A nanobody against the acyl-CoA thioester hydrolase YbgC

A surface that mixes oily side chains with charged ones poses a double problem: a binder must cover the first without stranding the second away from water. The site on the acyl-CoA thioester hydrolase YbgC was such a surface, with valines, methionine and isoleucine lying near arginine and glutamate. All structures and outcomes described here were computed, and no affinity was measured.

Target sequence: MFSWPIRVYYEDTDAGGVVYHGQYLAFLERARTEMLRERGFHQQRLLEEQLGFVVRKLTIDYHHPARLDDLLEVRSEITDIRRASLTFTQTLMHKNGTLLCRAEVLVACVNISLMKPVALPESIVAEFKQ

Starting nanobody: QVQLQESGGGLVQAGGSLRLSCAASGTGFGILMAGWYRQAPGKEREFVATILSIDTLIYADSVKGRFTISRDNAKNTVYLQMNSLKPEDTAVYYCAVLVDFGDDDYFGTSYWGQGTQVTVSS

Modelled complex:
């Protein structure tokens, strides 16, 4: 289980201080990026290997709104590993324990120089395989 | 079915600017990834810039700070703004997209445009 803190800023919210529905996707993406970074797969390393990750499918359930200046936590777990894809299960929690949203995100591994899907590097599979 | 139409190439003096456009059609399943590539005479095709499905923009080192990739989802069009052009930017520029057809382990098929010539004179 990986955890990443998020502070809600003005740019994340509408005029009433409520987070835009689309902004939750950015919070979740940021957490996935940081989860990979913590395990040594930061953006520069991925670029040197010509690798990228693209979202193929995302399902999200919204439970409660987040508001300006809230402190949130994205909890992330890789729940499925396939030849060329990872499935993330993510929950966004308020610091008070309230569940704000839950998502499943299917990402595909691609070679950006060739513009085609590729198998996950063995190093990534080994790192996240239980 | 999938068609990519590049436009905006041409002849320009060093230091000049060009804006390339790539209009995509027939992508009924949606585009997972879009990018620009180029091939100079006698060289292999090389990566220039790409947009991943979340606003992550990646540039080749040789074009960072000079080129900007963008996308208009409503028009299904990808752009490459090229500023401060140099003679070494001379190449045929190709638009490419990865389109998802729903396979489990290998997502999508790449499609490539016919290319547009960019020539930068000194």
């Amino acid at each position: 289980m990986f955890s990443w803190p998020i502070r809600v800023y003005y740019e994340d919210t509408d005029a009433g201080g409520v987070v835009y529905h689309g902004q939750y996707l950015a919070f979740l993406e940021r957490a996935r990026t940081e989860m990979l970074r913590e395990r040594g797969f930061h953006q520069q390393r991925l670029l040197e290997e010509q690798l990228g990750f693209v979202v193929r499918k995302l399902t999200i359930d919204y439970h409660h709104p987040a508001r300006l200046d809230d402190l949130l936590e994205v909890r992330s777990e890789i729940t499925d590993i396939r030849r060329a894809s990872l499935t993330f299960t993510q929950t966004l929690m308020h610091k008070n324990g309230t569940l704000l949203c839950r998502a499943e995100v299917l990402v595909a591994c691609v070679n950006i120089s060739l513009m085609k899907p590729v198998a996950l590097p063995e190093s990534i599979v080994a790192e996240f395989k239980q | 079915q999938v068609q990519l139409q590049e436009s905006g190439g041409g002849l320009v003096q060093a230091g000049g600017s060009l804006r390339l456009s790539c209009a995509a059609s027939g992508t009924g399943f949606g585009i997972l990834m879009a990018g620009w590539y180029r091939q100079a005479p006698g060289k292999e095709r090389e990566f220039v810039a790409t947009i991943l499905s979340i606003d992550t923009l990646i540039y080749a080192d040789s074009v960072k700070g000079r080129f900007t990739i963008s996308r208009d989802n409503a028009k299904n069009t990808v752009y490459l703004q090229m500023n401060s052009l140099k003679p070494e930017d001379t190449a045929v520029y190709y638009c490419a997209v990865l389109v998802d057809f729903g396979d489990d382990d290998y997502f999508g098929t790449s499609y490539w445009g016919q290319g547009t010539q960019v020539t930068v004179s000194s």

Numbering runs sequentially along each chain and follows no antibody scheme. At the start, the binder's framework and its three loops, CDR1 to CDR3, covered the target's V54, V110, I112 and M115, while CDR3 also met the target's R56. Every mutation was made in the binder, and every trial was built on and compared with the best design so far.

The first trial combined D100Q and S110F in CDR3. D100 had formed a salt bridge with the target's R56, and S110 had rested against the target's M115. The variant showed a large loss in predicted affinity. It could not be placed on the target with confidence, so neither the lost charge nor the added bulk could be singled out.

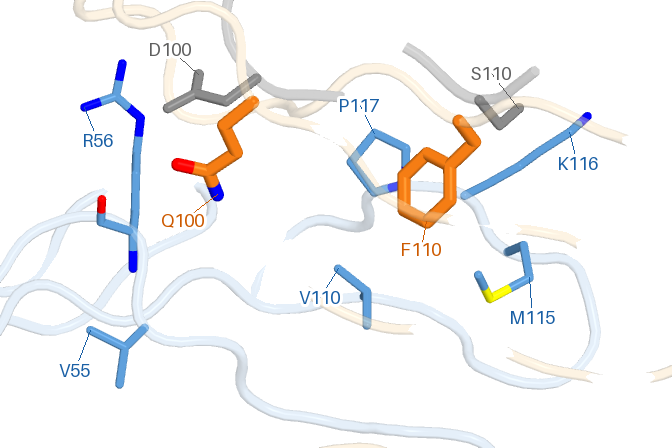
D100Q and S110F near the target's R56 and M115, with old side chains in gray, new ones in orange and target residues in blue. These views use one predicted model apiece and draw its polar contacts as dashes; the text follows the consensus of the predictions, so the two can differ.

L98S replaced a CDR3 leucine that lay against the target's M115 and P117. The modelled interface was far worse. Serine made a hydrogen bond to the backbone of M115 but gave up the packing, and the binder's M33 lost the target's I112. A polar bond was probably poor payment for the leucine's hydrophobic surface.

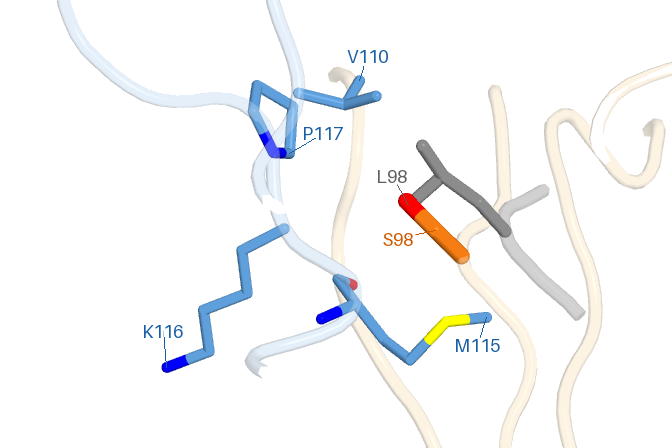
L98S beside the target's V110, M115 and P117.

G102D and D103G swapped two CDR3 neighbours. The backbone of G102 had hydrogen-bonded to the target's R56, which D103 only grazed. Predicted engagement remained about steady. The new G103 took over the bond and D102 did the grazing, suggesting that the loop could supply this contact from either position.

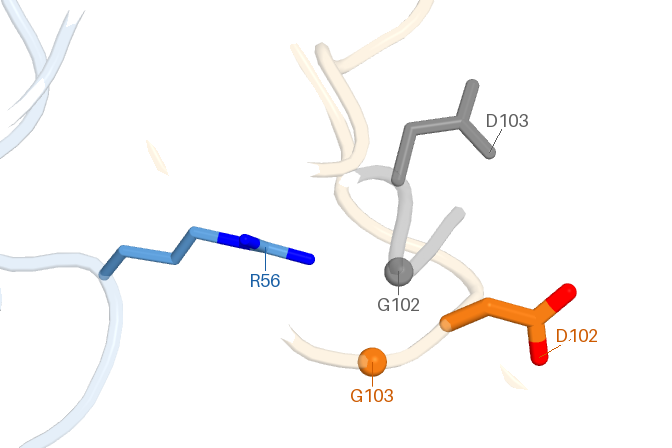
G102D and D103G beside the target's R56.

The next trial paired I54N with D100R. I54, in CDR2, had brushed the target's E29, and D100 held the salt bridge. The pair was predicted to make the binder less potent. N54 hydrogen-bonded to E29 and R100 to the backbone of the target's R56, but two positive side chains now lay close together. Their repulsion may have outweighed the new bonds, although neither mutation was tested alone.

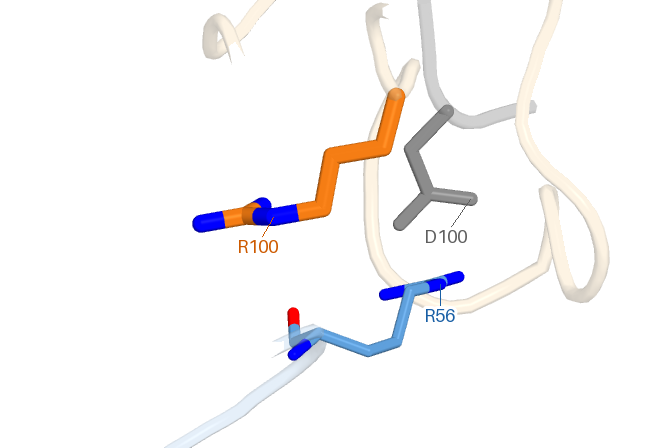
D100R beside the target's R56.

G102Y and Y106G altered the CDR3 glycine bonded to the target's R56 and a tyrosine that skimmed the target's R83 and P117. Computed affinity was essentially unchanged. Both new residues made only glancing contact with R56, so the backbone bond at position 102 appeared dispensable.

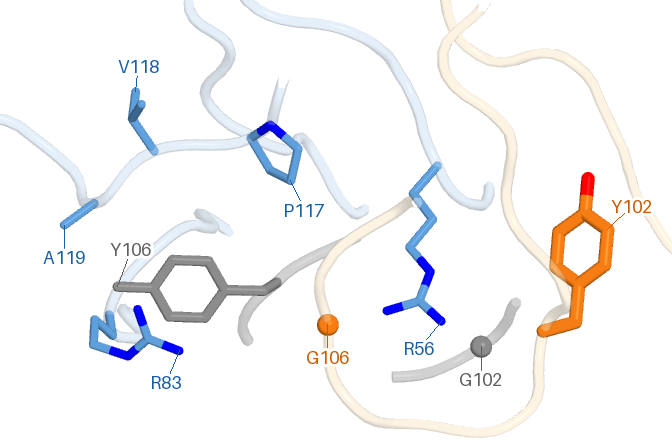
G102Y and Y106G with the target's R56, R83 and P117.

D104E and Y106F changed an aspartate with no steady target contact and that same lightly engaged tyrosine. The predicted interface was about equal to that of the best design so far. E104 remained free, while F106 settled against the target's R56 and A108 without evident benefit. The starting design still stood.

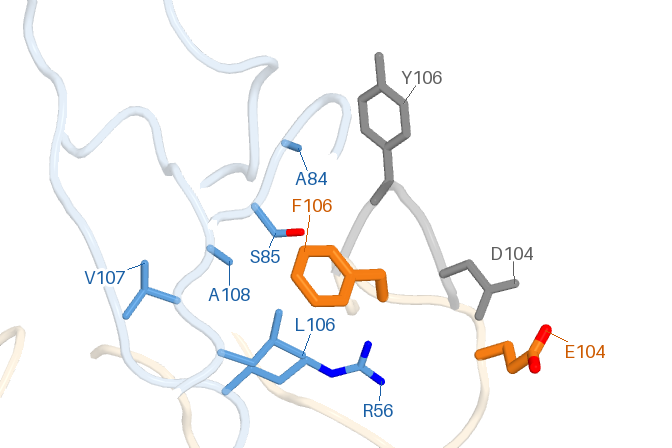
D104E and Y106F near the target's R56 and A108, with the old binder laid onto the new pose.

L32Q came with G108K. L32, in CDR1, had packed against the target's V54 and R56, while G108, in CDR3, had barely reached the target's P117. Modelled engagement faded. Q32 only skimmed the target's V54 and V55, and K108 found no steady partner. The loss of nonpolar packing at position 32 was a plausible cause, though the lysine could have contributed.

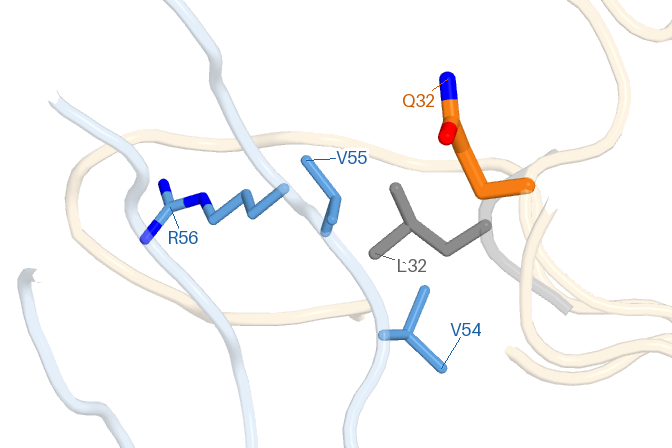
L32Q beside the target's V54, V55 and R56.

L32Y changed the same leucine, together with D55L at a CDR2 position that had no steady target contact. The binder was predicted to become more potent, and this became the best design so far. Y32 lay against the target's R56, while L55 packed on the target's helix at A26, E29 and R30 and bonded to E29 through its backbone. Replacing an acid near a glutamate with a hydrophobic group made chemical sense, but the credit could not be divided between the mutations.

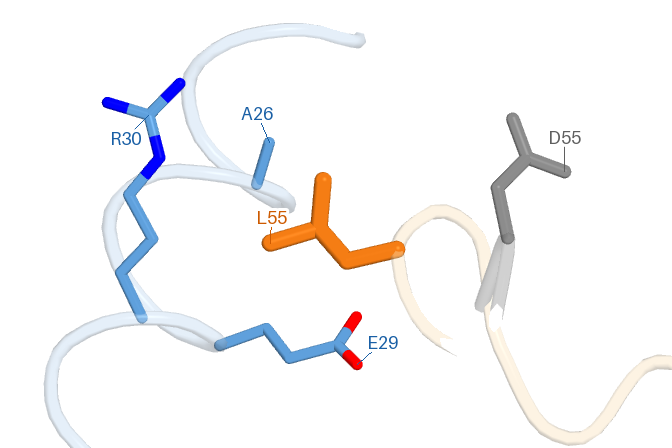
D55L beside the target's A26, E29 and R30.

I54R replaced an isoleucine that by now rested on the target's A26. It brought a gain in predicted affinity and was carried forward. The arginine hydrogen-bonded to the target's Q23, and the binder's T50, L98 and F101 gained packing, although the D100 salt bridge and the backbone bond from L55 disappeared. The longer reach probably helped, but so much shifted that no single contact explained the gain.

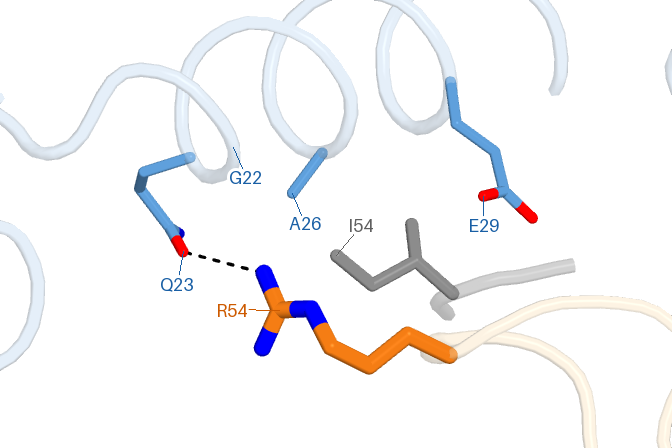
I54R beside the target's G22, Q23, A26 and E29.

A34M and R54F followed. A34, in CDR1, had scarcely touched the target's M115, and R54 held the bond to the target's Q23. The computed interface was better again, and both mutations were kept. M34 remained marginal, whereas F54 covered the target's G22, L25 and A26 and bonded to E29 through its backbone. The binder's L55 regained its own bond to E29, and its L52 made a backbone-to-backbone hydrogen bond with the target's V55. Glycine and alanine leave room on a helix for a flat ring, which may have seated CDR2, though M34 could also have helped.

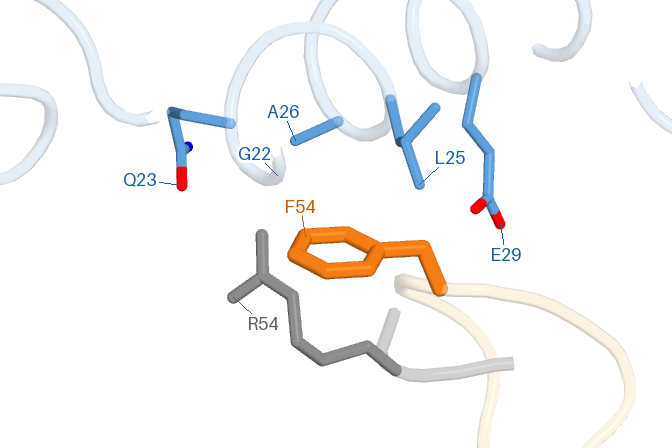
R54F beside the target's G22, L25, A26 and E29.

F54H exchanged the ring covering the target's G22, L25 and A26 for a smaller, more polar one. Predicted engagement weakened. Histidine packed only on A26, and the backbone bonds of the binder's L52 and L55 were lost. Since arginine had been accepted here, polarity alone was an unlikely explanation; histidine probably offered neither arginine's reach nor phenylalanine's hydrophobic face.

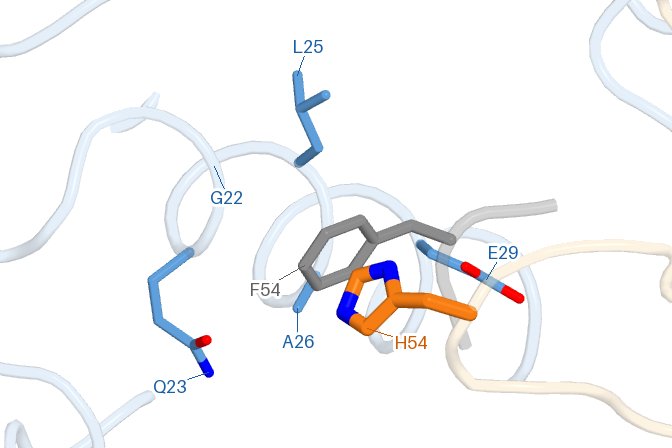
F54H beside the target's G22, L25 and A26.

D100N and D104L removed two CDR3 charges. D100 was again paired with the target's R56, while D104 only brushed the target's R56 and R82. The binder was predicted to be far less potent. N100 hardly reached R56, L104 had no steady contact, and the binder's L52 lost its backbone bond. Asparagine is close to aspartate in shape, which pointed to charge as the missing property, although D104L was also present.

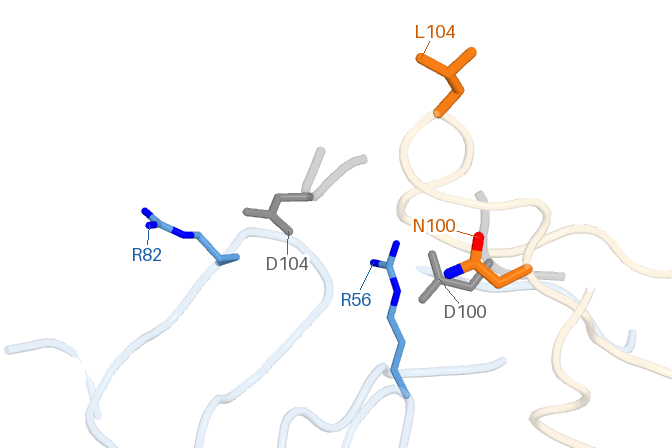
D100N and D104L near the target's R56 and R82.

D105E and Y106A changed CDR3 residues in faint contact with the target's R82 and R56, respectively. Modelled affinity showed no real change. E105 had no steady partner, and A106 still skimmed R56. The aromatic ring at position 106 seemed to contribute little.

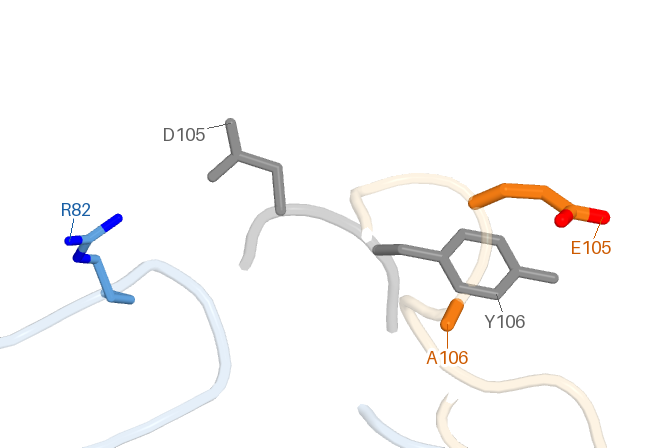
D105E and Y106A near the target's R82.

L55F enlarged the leucine that sat on the target's A26 and E29. The predicted interface was worse than that of the best design so far. F55 also reached the target's L25, but the binder's F54 lost the target's G22, and its L52 lost both packing on the target's V54 and the backbone bond. A second ring probably crowded the loop out of position.

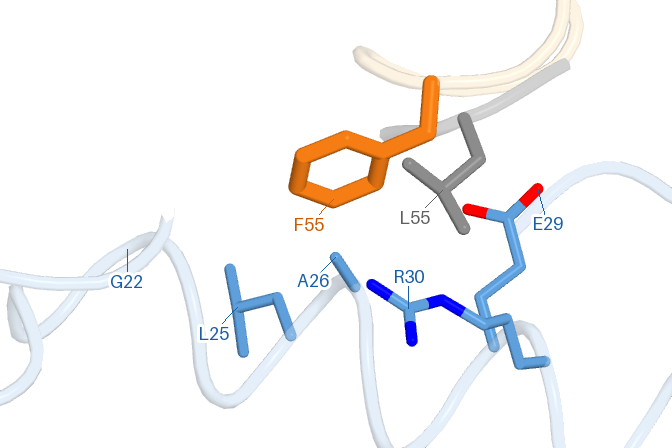
L55F beside the target's L25, A26 and E29.

T56L was tried with D100Y. The binder's T56, in CDR2, had hydrogen-bonded to the target's E29, and D100 had bridged to the target's R56. Computed engagement fell sharply. L56 only grazed the target's E29 and Q43, Y100 packed on R56 without a charge to pair with it, and the binder's L52 and F54 lost their backbone bonds. Either missing polar partner, or both, could have been responsible.

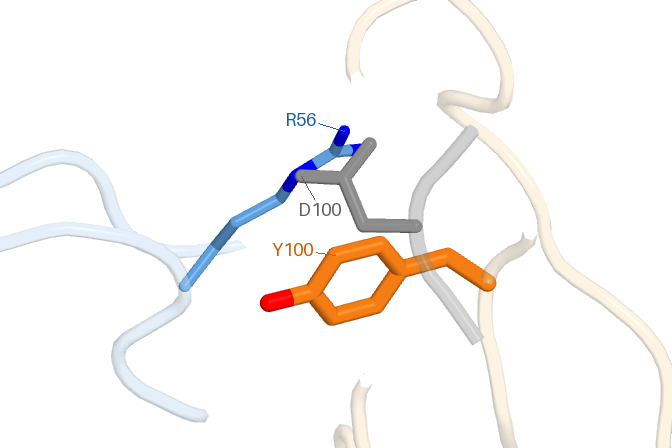
D100Y beside the target's R56.

M33I altered the CDR1 methionine lying against the target's V54, V110 and M115. It was predicted to leave the binder much less potent. Isoleucine touched the same three residues, so its own contacts did not explain the result. The binder's Y32, L52 and F54 each lost a contact, however, suggesting that a branched side chain fitted less well than flexible methionine and displaced the loops.

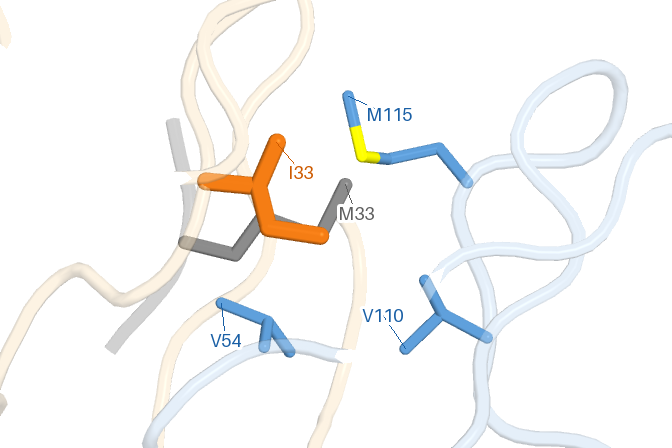
M33I beside the target's V54, V110 and M115.

Y32L and M34A restored two starting residues. Y32 had packed on the target's V54 and R56, and M34 had lightly touched the target's M115. The variant showed a loss in predicted affinity. L32 kept only V54, A34 remained marginal, and the binder's L52 and F54 lost their backbone bonds. At least one of Y32 and M34 therefore seemed to support the fit of CDR2.

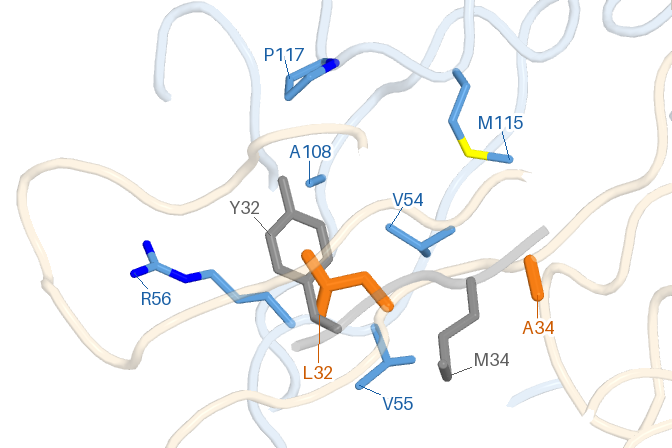
Y32L and M34A with the target's V54, R56 and M115.

The best design overall carried L32Y, A34M, I54F and D55L. Its modelled interface was confident, and it was predicted to bind far better than the starting nanobody.

Final sequence: QVQLQESGGGLVQAGGSLRLSCAASGTGFGIYMMGWYRQAPGKEREFVATILSFLTLIYADSVKGRFTISRDNAKNTVYLQMNSLKPEDTAVYYCAVLVDFGDDDYFGTSYWGQGTQVTVSS

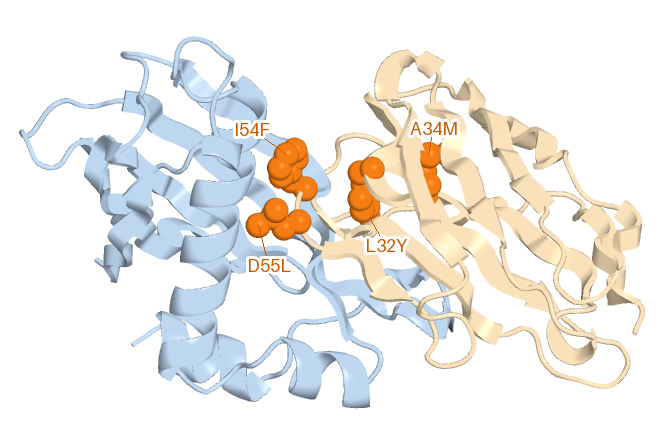
The final complex, with the target in pale blue, the binder in pale orange and side chains that differ from the start as orange spheres.

The predictions favored hydrophobic cover over the target's V54, V110, I112, M115 and P117. In the binder this meant flexible methionine at position 33 and leucine at 98, alongside the untested framework residues Y37, F47 and W112. Branching at 33 and a small polar residue at 98 were both costly. Beside the target's R56, the predictions favored tyrosine at 32, accompanied by methionine at 34, and aspartate at 100. Every variant that replaced this aspartate fared worse, although each carried a second mutation and one improved design lacked the salt bridge.

On the target's helix from G22 to E29, the favored binder residues were phenylalanine at 54, leucine at 55, and the hydroxyl-bearing S53 and T56 as partners for E29, with the backbone of L52 bonded to the target's V55. Histidine at 54 and a second ring at 55 were disfavored, and loss of the L52 bond repeatedly accompanied weaker predicted binding. Binder positions 102 to 106 tolerated several changes without gain. Throughout, a new contact counted for little in the predictions if it unsettled those already in place.